User: The target is a bacterial BspA family leucine-rich repeat surface protein, possibly a single domain of it, and the binder is an antibody Fv.

Target: MGGMFDGASAFNQDISNWNVSSVTDMGGMFYRASDFNQDISGWNVVNVTEMGSMFYRASSFNQDLSNWNVSSVSSCSDFSTYSGITNTPLPTFTNCSP

Starting design: VH: QVQLQESGPGLVKPSETLSLTCTVSGFIISFTYFHWVRQAPGKGLEWLGVISRGGKTVYNTPFTSRLTISVDTSKNQFSLKLSSVTAADTAVYYCARGTYEVFEHWGQGTLVTVSS VL: EIVLTQSPDFQSVTPKEKVTITCRASQSISNYLHWYQQKPDQSPKLLIKHVSTLLSGIPSRFSGSGSGTDFTLTINSLEAEDAATYYCQQVLTTPFTFGQGTKLEIK

Folding the sequences together gives this model.
Amino acid sequence: MGGMFDGASAFNQDISNWNVSSVTDMGGMFYRASDFNQDISGWNVVNVTEMGSMFYRASSFNQDLSNWNVSSVSSCSDFSTYSGITNTPLPTFTNCSP
Amino acid sequence: QVQLQESGPGLVKPSETLSLTCTVSGFIISFTYFHWVRQAPGKGLEWLGVISRGGKTVYNTPFTSRLTISVDTSKNQFSLKLSSVTAADTAVYYCARGTYEVFEHWGQGTLVTVSS
Amino acid sequence: EIVLTQSPDFQSVTPKEKVTITCRASQSISNYLHWYQQKPDQSPKLLIKHVSTLLSGIPSRFSGSGSGTDFTLTINSLEAEDAATYYCQQVLTTPFTFGQGTKLEIK
């Protein structure tokens, strides 16, 4: 799912029911997705290894992702840089610096 | 570390096609973009275009009729073709990799001279 | 096309001095501004992304500031190895563009 909604500035459909449990790559998934703000906190991301730039400039996105199990993530630079996440806790990354 | 190396002919005749390949080595995350930038001798930097790993391109406007950027993911290579070259296309050509906006890793550059 | 104008074009500087290089955009580019260093016969090296974020391995004597149309690269206590040409770059919209460059030489 790397880059799936990259530049999709008008995308904001409810994808909370997607089964992502087998996904390994979410790098750049919402890169510049400026309207996106759906509650994906229920996604099972345990197998994801790449989250770099996932919400980079997703300026409307402000969901609490702190319950995500990101223990397999090894790449997460700029995970939420310039996103709408201002006072909401980030996932606890242990193998990279967001 | 990611390393990039440009290769191709250093001398191209006017009206012919300049063709360069950038070979990428090291670990590459799947969300990646490849850029071409050139620099005429003694001059500043000029962005030529970008390609995604999936083959989507954006070209600098003056080059849209002459420039083709392509990617071969099986060889970890991306390439540049610039048709109908003149002396004005003499430059050092750089390949770079990163995101759409951040050019994190650069090749060493290769000089291409356009001369009869 | 967004034009970036750097100032000065050239500066002869003394080691340990503070150096300031400016970049002015022809329209607001918010925080979509990067800085590069290019030494003779070398490729450009990304120093600072997003106005003020230093890349890993870049000495802390480098800093960036500004927003909108006016941006500054500062070198606190210049070292001899900082002699290079410096470029700003905008990445708000394509075509991505660079400033004309600022060449620093050591006195």
């Amino acid at each position: 799912m790397g880059g799936m909604f990259d530049g999709a500035s008008a995308f904001n459909q409810d994808i909370s029911n997607w089964n992502v449990s087998s996904v390994t790559d979410m790098g750049g998934m919402f890169y510049r997705a400026s309207d996106f703000n759906q509650d994906i906190s229920g996604w099972n991301v345990v197998n994801v290894t790449e989250m770099g730039s996932m919400f980079y400039r997703a300026s409307s996105f402000n969901q609490d992702l702190s319950n995500w199990n990101v223990s397999s993530v090894s790449s997460c630079s700029d995970f939420s840089t310039y996103s709408g996440i201002t006072n909401t806790p980030l996932p606890t990354f242990t193998n990279c610096s967001p | 570390q990611v390393q990039l190396q440009e290769s191709g002919p250093g001398l191209v005749k006017p009206s012919e096609t300049l063709s360069l390949t950038c070979t990428v080595s090291g670990f590459i995350i799947s969300f990646t973009y490849f850029h071409w930038v050139r620099q005429a001798p003694g001059k500043g930097l000029e962005w030529l275009g970008v390609i995604s790993r999936g083959g989507k391109t954006v070209y600098n406007t003056p080059f849209t009729s002459r420039l083709t950027i392509s990617v071969d993911t099986s060889k970890n290579q991306f390439s540049l073709k610039l048709s109908s070259v003149t002396a004005a296309d003499t430059a050092v050509y750089y390949c770079a990799r990163g995101t759409y906006e951040v050019f994190e890793h650069w090749g060493q550059g290769t000089l291409v001279t356009v001369s009869s | 096309e967004i034009v970036l104008t750097q100032s000065p074009d050239f500066q002869s500087v003394t080691p340990k001095e503070k150096v300031t290089i400016t970049c002015r955009a022809s329209q607001s580019i918010s925080n979509y501004l990067h800085w590069y260093q290019q030494k003779p016969d070398q490729s450009p090296k990304l120093l600072i992304k997003h106005v003020s974020t230093l890349l890993s391995g870049i000495p802390s004597r480098f800093s960036g500031s500004g927003s909108g149309t006016d941006f500054t690269l500062t070198i606190n206590s210049l070292e001899a190895e900082d002699a290079a040409t410096y470029y700003c770059q905008q990445v708000l919209t394509t075509p991505f563009t660079f400033g004309q460059g600022t060449k620093l030489e050591i006195k």

How does this design sit on the target?

Expert: All structures and outcomes here come from computed predictions, not from measurements. Numbering runs sequentially along each chain.

The antibody rests on target loops. In heavy CDR1, Ile29 lies against target Glu50, Ser30 hydrogen-bonds to target Asp25 and Glu50, Phe31 covers a glycine-rich patch, and Tyr33 reaches target Asp6. Heavy CDR3 meets target Tyr31, Arg32, Tyr56 and Arg57. The light chain gathers around target Tyr56, Arg57 and Tyr82, and its Lys49 forms a salt bridge with target Asp78. Each variant is compared with the baseline, the best design so far.

User: What would you anticipate from heavy Glu101 to Val?

Expert: A large decline in predicted binding. Glu101 forms a salt bridge with target Arg57, and both hydrogen-bonds to and rests against target Tyr56. The variant has no reliable pose, probably because valine supplies neither the charge nor the hydrogen-bonding side chain.

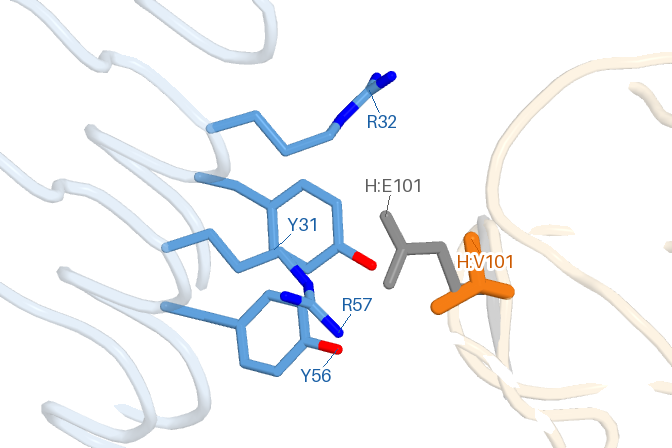
Heavy Glu101 (gray) to Val (orange), overlaid on the baseline pose, with target Tyr31, Arg32, Tyr56 and Arg57 in blue. Here and below, any dashes link polar atoms that lie close in one sampled model; the description keeps to bonds found in a majority of the models.

User: Should heavy Tyr100 to Asp go into affinity maturation?

Expert: It is optional; predicted binding is about the same. Tyrosine lies against target Tyr31 and Arg32. Aspartate still touches target Tyr31, adds a hydrogen bond to it, and pairs with target Arg32, as heavy Glu101 now does too. These polar gains may just offset the lost ring. The baseline keeps tyrosine.

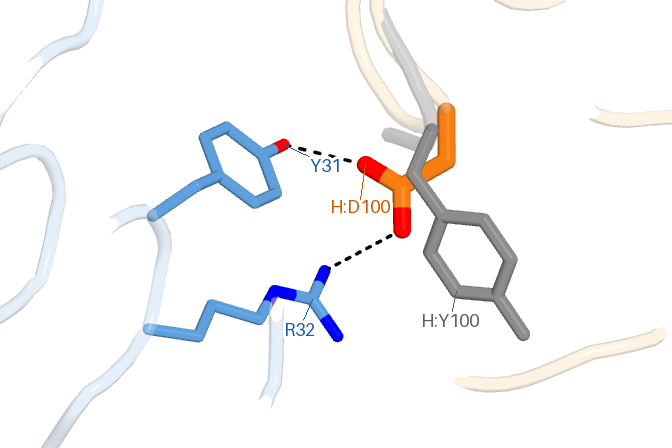
Heavy Tyr100 to Asp, with target Tyr31 and Arg32.

User: Does heavy Tyr33 to Asn weaken or strengthen the association?

Expert: It is predicted to weaken it greatly. Tyr33 hydrogen-bonds to target Asp6, whereas the variant cannot be placed with confidence. Asparagine is polar too, but may be too small to stand in for the ring.

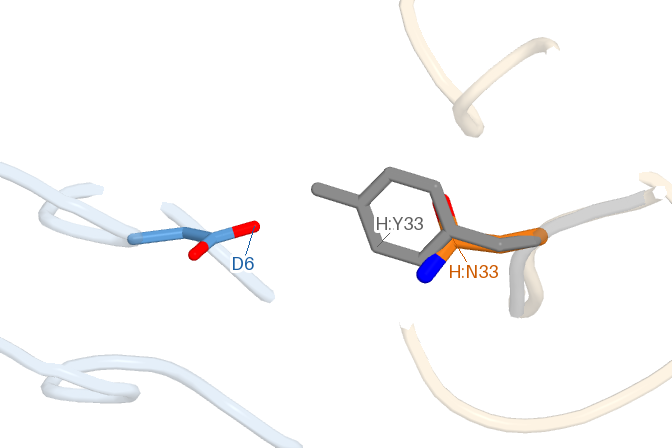
Heavy Tyr33 to Asn, overlaid on the baseline pose, with target Asp6.

User: True or false: heavy Tyr100 to Gln with light Asn31 to Asp binds less tightly than the baseline.

Expert: True, far less tightly in the prediction. Heavy Tyr100 contacts target Tyr31 and Arg32, while light Asn31 hydrogen-bonds to target Arg57 and touches target Tyr82. An acid near that arginine sounds attractive, yet no dependable pose emerges, and neither substitution can be blamed alone.

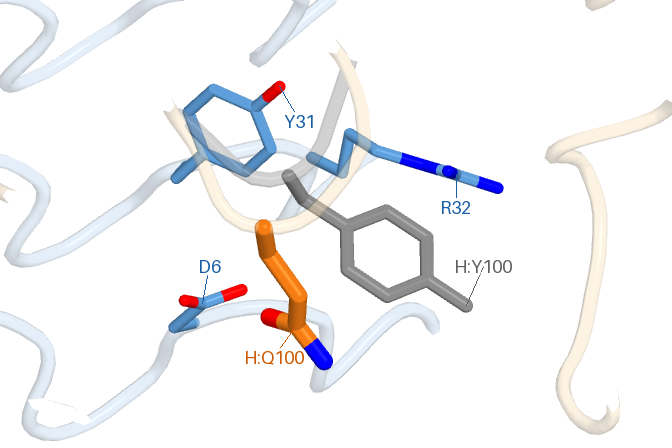
Heavy Tyr100 to Gln, with target Asp6, Tyr31 and Arg32.

User: What would you expect from heavy Phe31 to Thr with light Tyr32 to Val?

Expert: A steep predicted decline. Heavy Phe31 covers target Gly3, Asp6, Gly27, Gly28 and Tyr31, and light Tyr32 leans on and hydrogen-bonds to target Arg57. The variant's placement is uncertain. Short branched side chains presumably cannot replace these broad rings, though their separate costs are unknown.

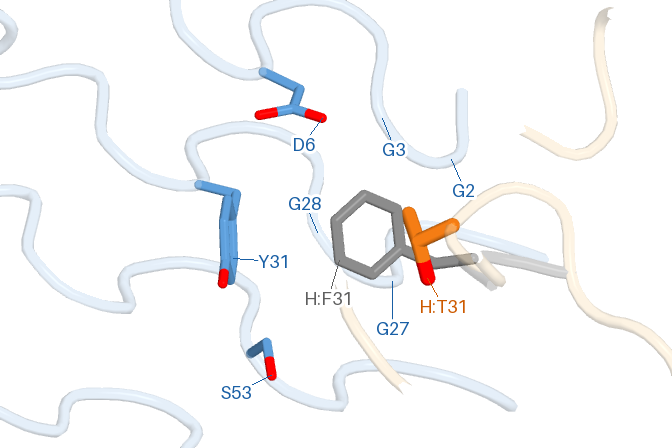
Heavy Phe31 to Thr, overlaid on the baseline pose, with target residues including Gly27, Gly28 and Tyr31.

User: Does light His50 to Trp belong in a maturation round?

Expert: No; it is expected to undermine binding severely. His50 fits against target Tyr56 and Tyr82, hydrogen-bonding to the former. Tryptophan yields no trustworthy pose, perhaps because its larger ring crowds those tyrosines.

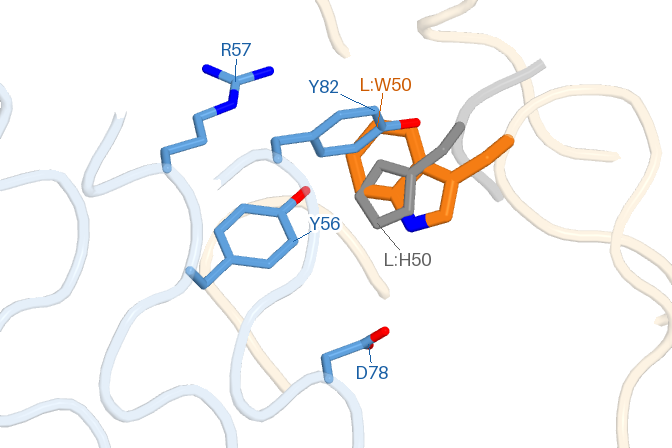
Light His50 to Trp, with target Tyr56, Arg57, Asp78 and Tyr82.

User: Does light Val91 to Ile weaken or strengthen binding?

Expert: It strengthens predicted binding and joins the baseline. In light CDR3, valine makes no lasting target contact, while isoleucine grazes target Tyr56, Arg57 and Tyr82. Target Arg57 gains a backbone hydrogen bond with light Leu92 and loses its hydrogen bond to light Tyr32, and light His50 now touches target Thr81. The extra carbon may help mainly by resettling its neighbours.

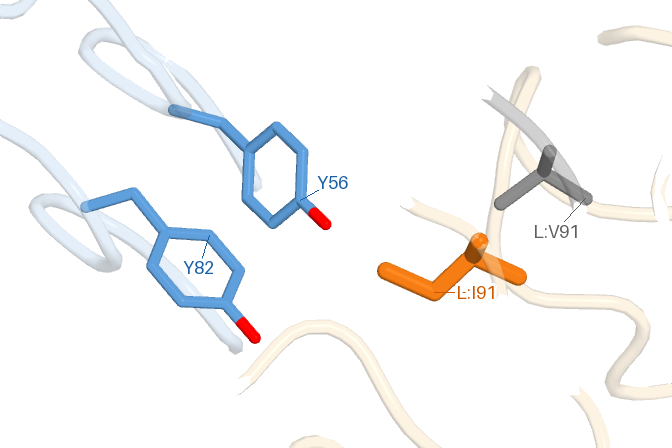
Light Val91 to Ile, with target Tyr56 and Tyr82.

User: True or false: light His50 to Gln loosens binding.

Expert: True, according to the prediction. In this baseline, His50 hydrogen-bonds to target Tyr56 and Asp78 and nestles against target Tyr56, Thr81 and Tyr82. Glutamine retains only the Tyr82 contact. Together with the tryptophan variant, this suggests the site suits a compact polar ring.

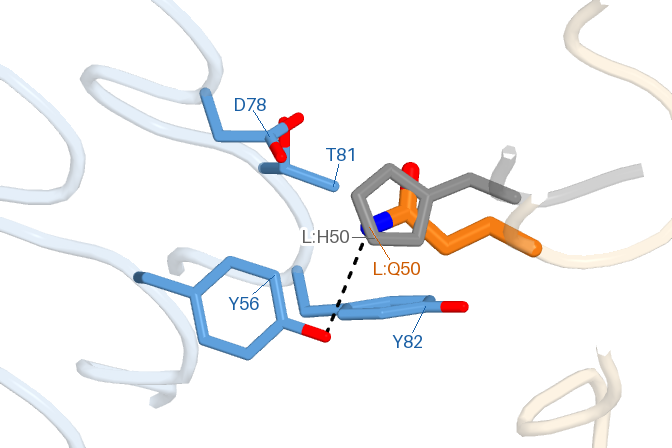
Light His50 to Gln, with target Tyr56, Asp78, Thr81 and Tyr82.

User: What outcome would you anticipate for heavy Tyr33 to Lys?

Expert: A large drop in computed binding. Tyr33 now hydrogen-bonds to target Asp6 and Arg32; lysine leaves the complex without a convincing pose. Its charge might suit the aspartate but repel the arginine, and like asparagine it lacks the ring.

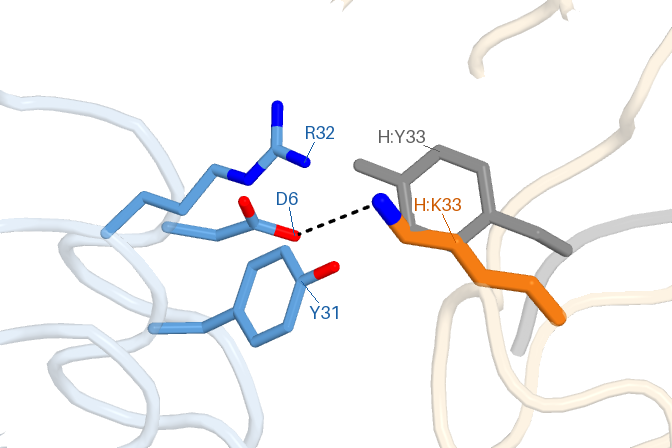
Heavy Tyr33 to Lys, with target Asp6, Tyr31 and Arg32.

User: Should heavy Val102 to Tyr go into maturation?

Expert: No; modelled binding suffers. Either side chain at this CDR3 position only brushes target Asp78, so the contacts do not explain the decline.

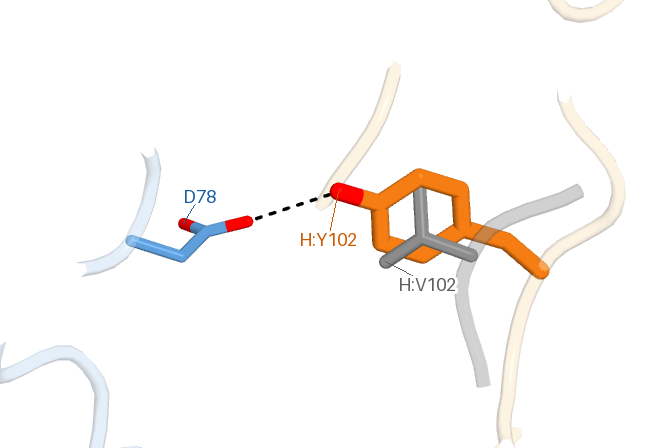
Heavy Val102 to Tyr, with target Asp78.

User: Is the association weaker or stronger with heavy Phe31 to Gln?

Expert: Much weaker, as predicted. Phe31 spreads over the patch around target Gly27, Gly28 and Tyr31, and glutamine gives no reliable pose. Glycines leave backbone exposed, which a flat ring probably covers better than a flexible polar chain.

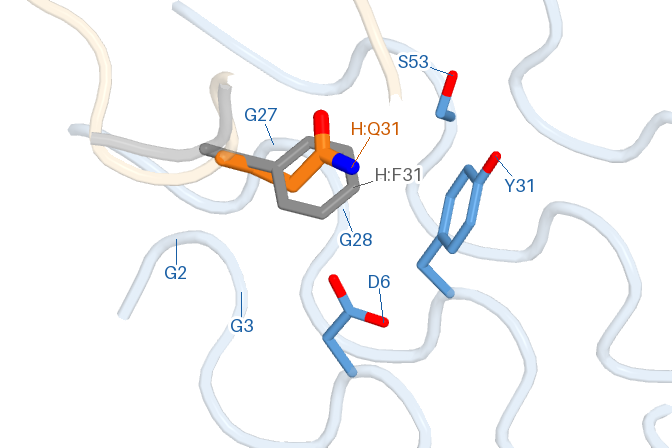
Heavy Phe31 to Gln, with target residues including Gly27, Gly28 and Tyr31.

User: True or false: the heavy Tyr100 to Pro variant binds less tightly than the baseline.

Expert: False; it is predicted to bind more tightly, and proline is carried forward. Tyrosine touches target Tyr31 and Arg32, proline target Phe5 and Tyr31. Heavy Glu101 gains packing and a hydrogen bond with target Tyr31, and heavy Phe31 reaches target Ser53. In exchange, heavy Phe31 and Tyr33 release target Asp6, and heavy Thr99 stops packing against target Tyr31. Proline may hold CDR3 in a favorable shape that tyrosine and aspartate do not enforce.

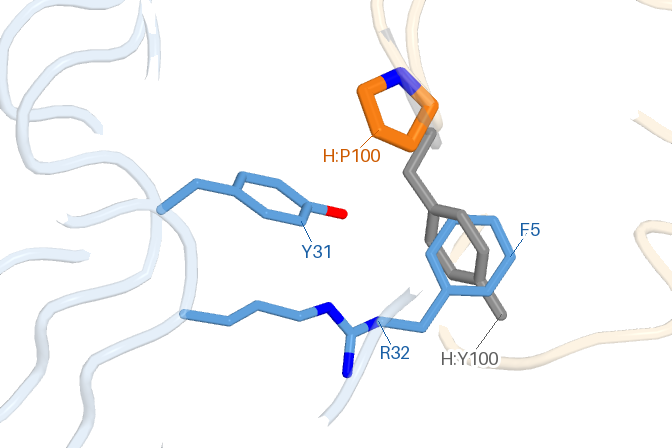
Heavy Tyr100 to Pro, with target Phe5, Tyr31 and Arg32.

User: What would you expect from heavy Lys56 to Asp with light Tyr32 to Leu?

Expert: A predicted decline. In heavy CDR2, aspartate gives up lysine's contact with target Met4, while light Leu32 still meets target Arg57 and Tyr82. Light His50 trades hydrogen bonds with target Asp78 and Tyr82 for bonding to target Tyr56, and heavy Glu101 loses its packing against target Tyr31. Either substitution could be responsible.

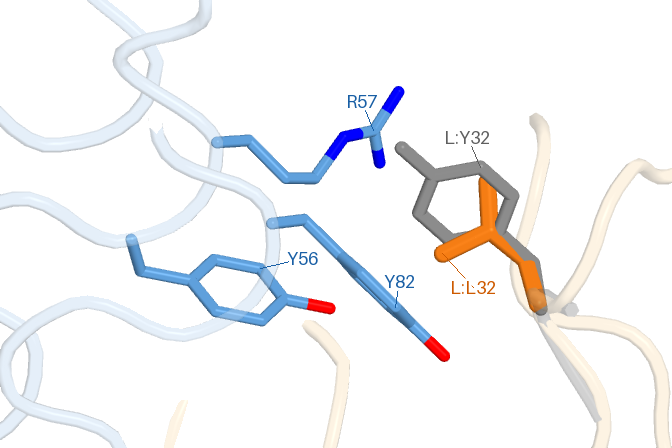
Light Tyr32 to Leu, with target Tyr56, Arg57 and Tyr82.

User: Is heavy Ser52 to Thr one for the maturation round?

Expert: No; it lowers predicted binding. This CDR2 serine only skims target Met4. Threonine presses against it, and heavy Tyr33 gains contact with target Phe5, but heavy Glu101 loses a salt bridge with target Arg32. That charge pair may be worth more than the added packing.

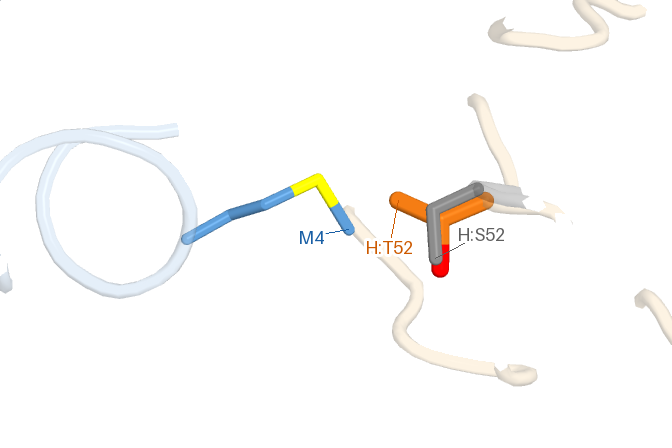
Heavy Ser52 to Thr, with target Met4.

User: Does heavy Thr57 to Tyr with light Thr94 to Asn weaken or strengthen the association?

Expert: It weakens the modelled association sharply. Heavy Thr57 grazes target Met4 and light Thr94 rests on target Phe5; neither replacement holds a steady contact. The pose shifts, and heavy Phe31 and Tyr33 regain target Asp6. However, heavy Phe31 leaves target Ser53, heavy Glu101 loses packing with target Arg57, and light His50 loses its hydrogen bond to target Tyr82. The substitutions' effects cannot be separated.

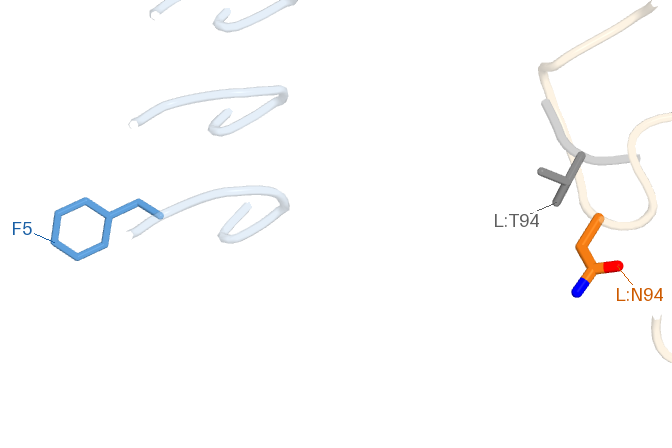
Light Thr94 to Asn, with target Phe5.

User: True or false: heavy Ile29 to Gly with light Asn31 to Ser loosens binding.

Expert: False; predicted binding tightens, and both enter the baseline. Heavy Ile29 lies against target Glu50, whereas glycine just brushes target Asp25 and heavy Phe27 takes over the Glu50 contact. Light Ser31 keeps asparagine's backbone hydrogen bond to target Tyr82, while light His50 switches a hydrogen bond from target Tyr82 to Tyr56. Smaller residues may let the loops settle, but the credit belongs to the pair.

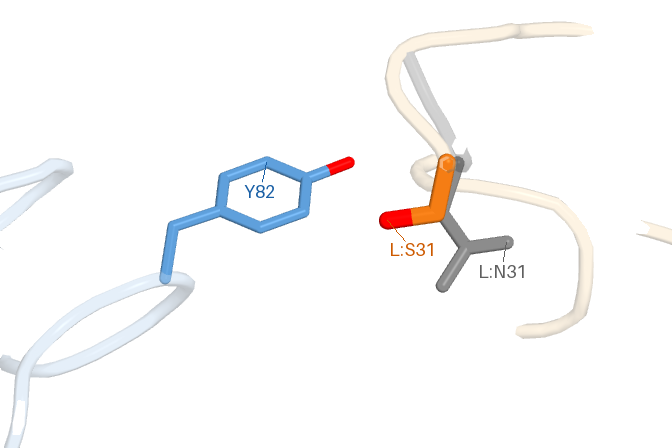
Light Asn31 to Ser, with target Tyr82.

User: Which design ranks highest overall?

Expert: The one combining heavy Ile29 to Gly and Tyr100 to Pro with light Asn31 to Ser and Val91 to Ile. Its predicted binding is far better than the starting design's, and its interface is modelled with confidence.

Final design: VH: QVQLQESGPGLVKPSETLSLTCTVSGFIGSFTYFHWVRQAPGKGLEWLGVISRGGKTVYNTPFTSRLTISVDTSKNQFSLKLSSVTAADTAVYYCARGTPEVFEHWGQGTLVTVSS VL: EIVLTQSPDFQSVTPKEKVTITCRASQSISSYLHWYQQKPDQSPKLLIKHVSTLLSGIPSRFSGSGSGTDFTLTINSLEAEDAATYYCQQILTTPFTFGQGTKLEIK

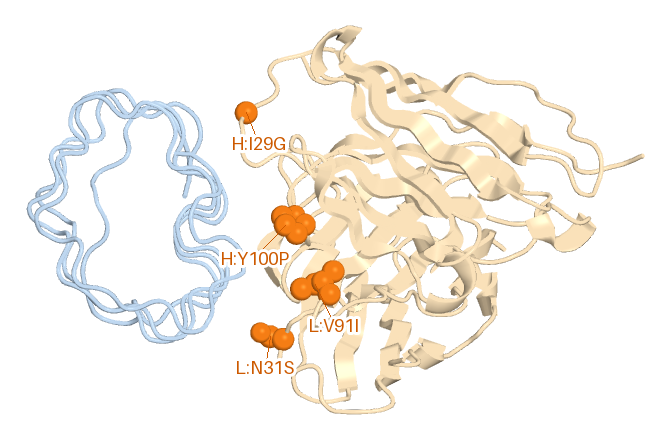
The whole final complex, with the target pale blue, the binder pale orange and side chains that differ from the start as orange spheres.

User: What does this target want from a binder?

Expert: The predictions favor an acid at heavy 101, pairing with target Arg32 and Arg57 and hydrogen-bonding to target Tyr31 and Tyr56. They also favor a flat aromatic at heavy 31 over the target's glycines, and histidine at light 50 against target Tyr56 and Tyr82. Heavy Ser30 and light Lys49 supply polar partners for target Asp25 and Asp78, and light Tyr32 covers target Arg57 and Tyr82.

Around these, the predictions prefer proline at heavy 100, isoleucine at light 91, and heavy Gly29 together with light Ser31. Heavy Tyr33 seems worth keeping, although its bond to target Asp6 does not persist. They disfavor making heavy 101 hydrophobic, removing the rings at heavy 31 and 33, enlarging or removing the ring at light 50, and adding bulk at heavy 52 or 102.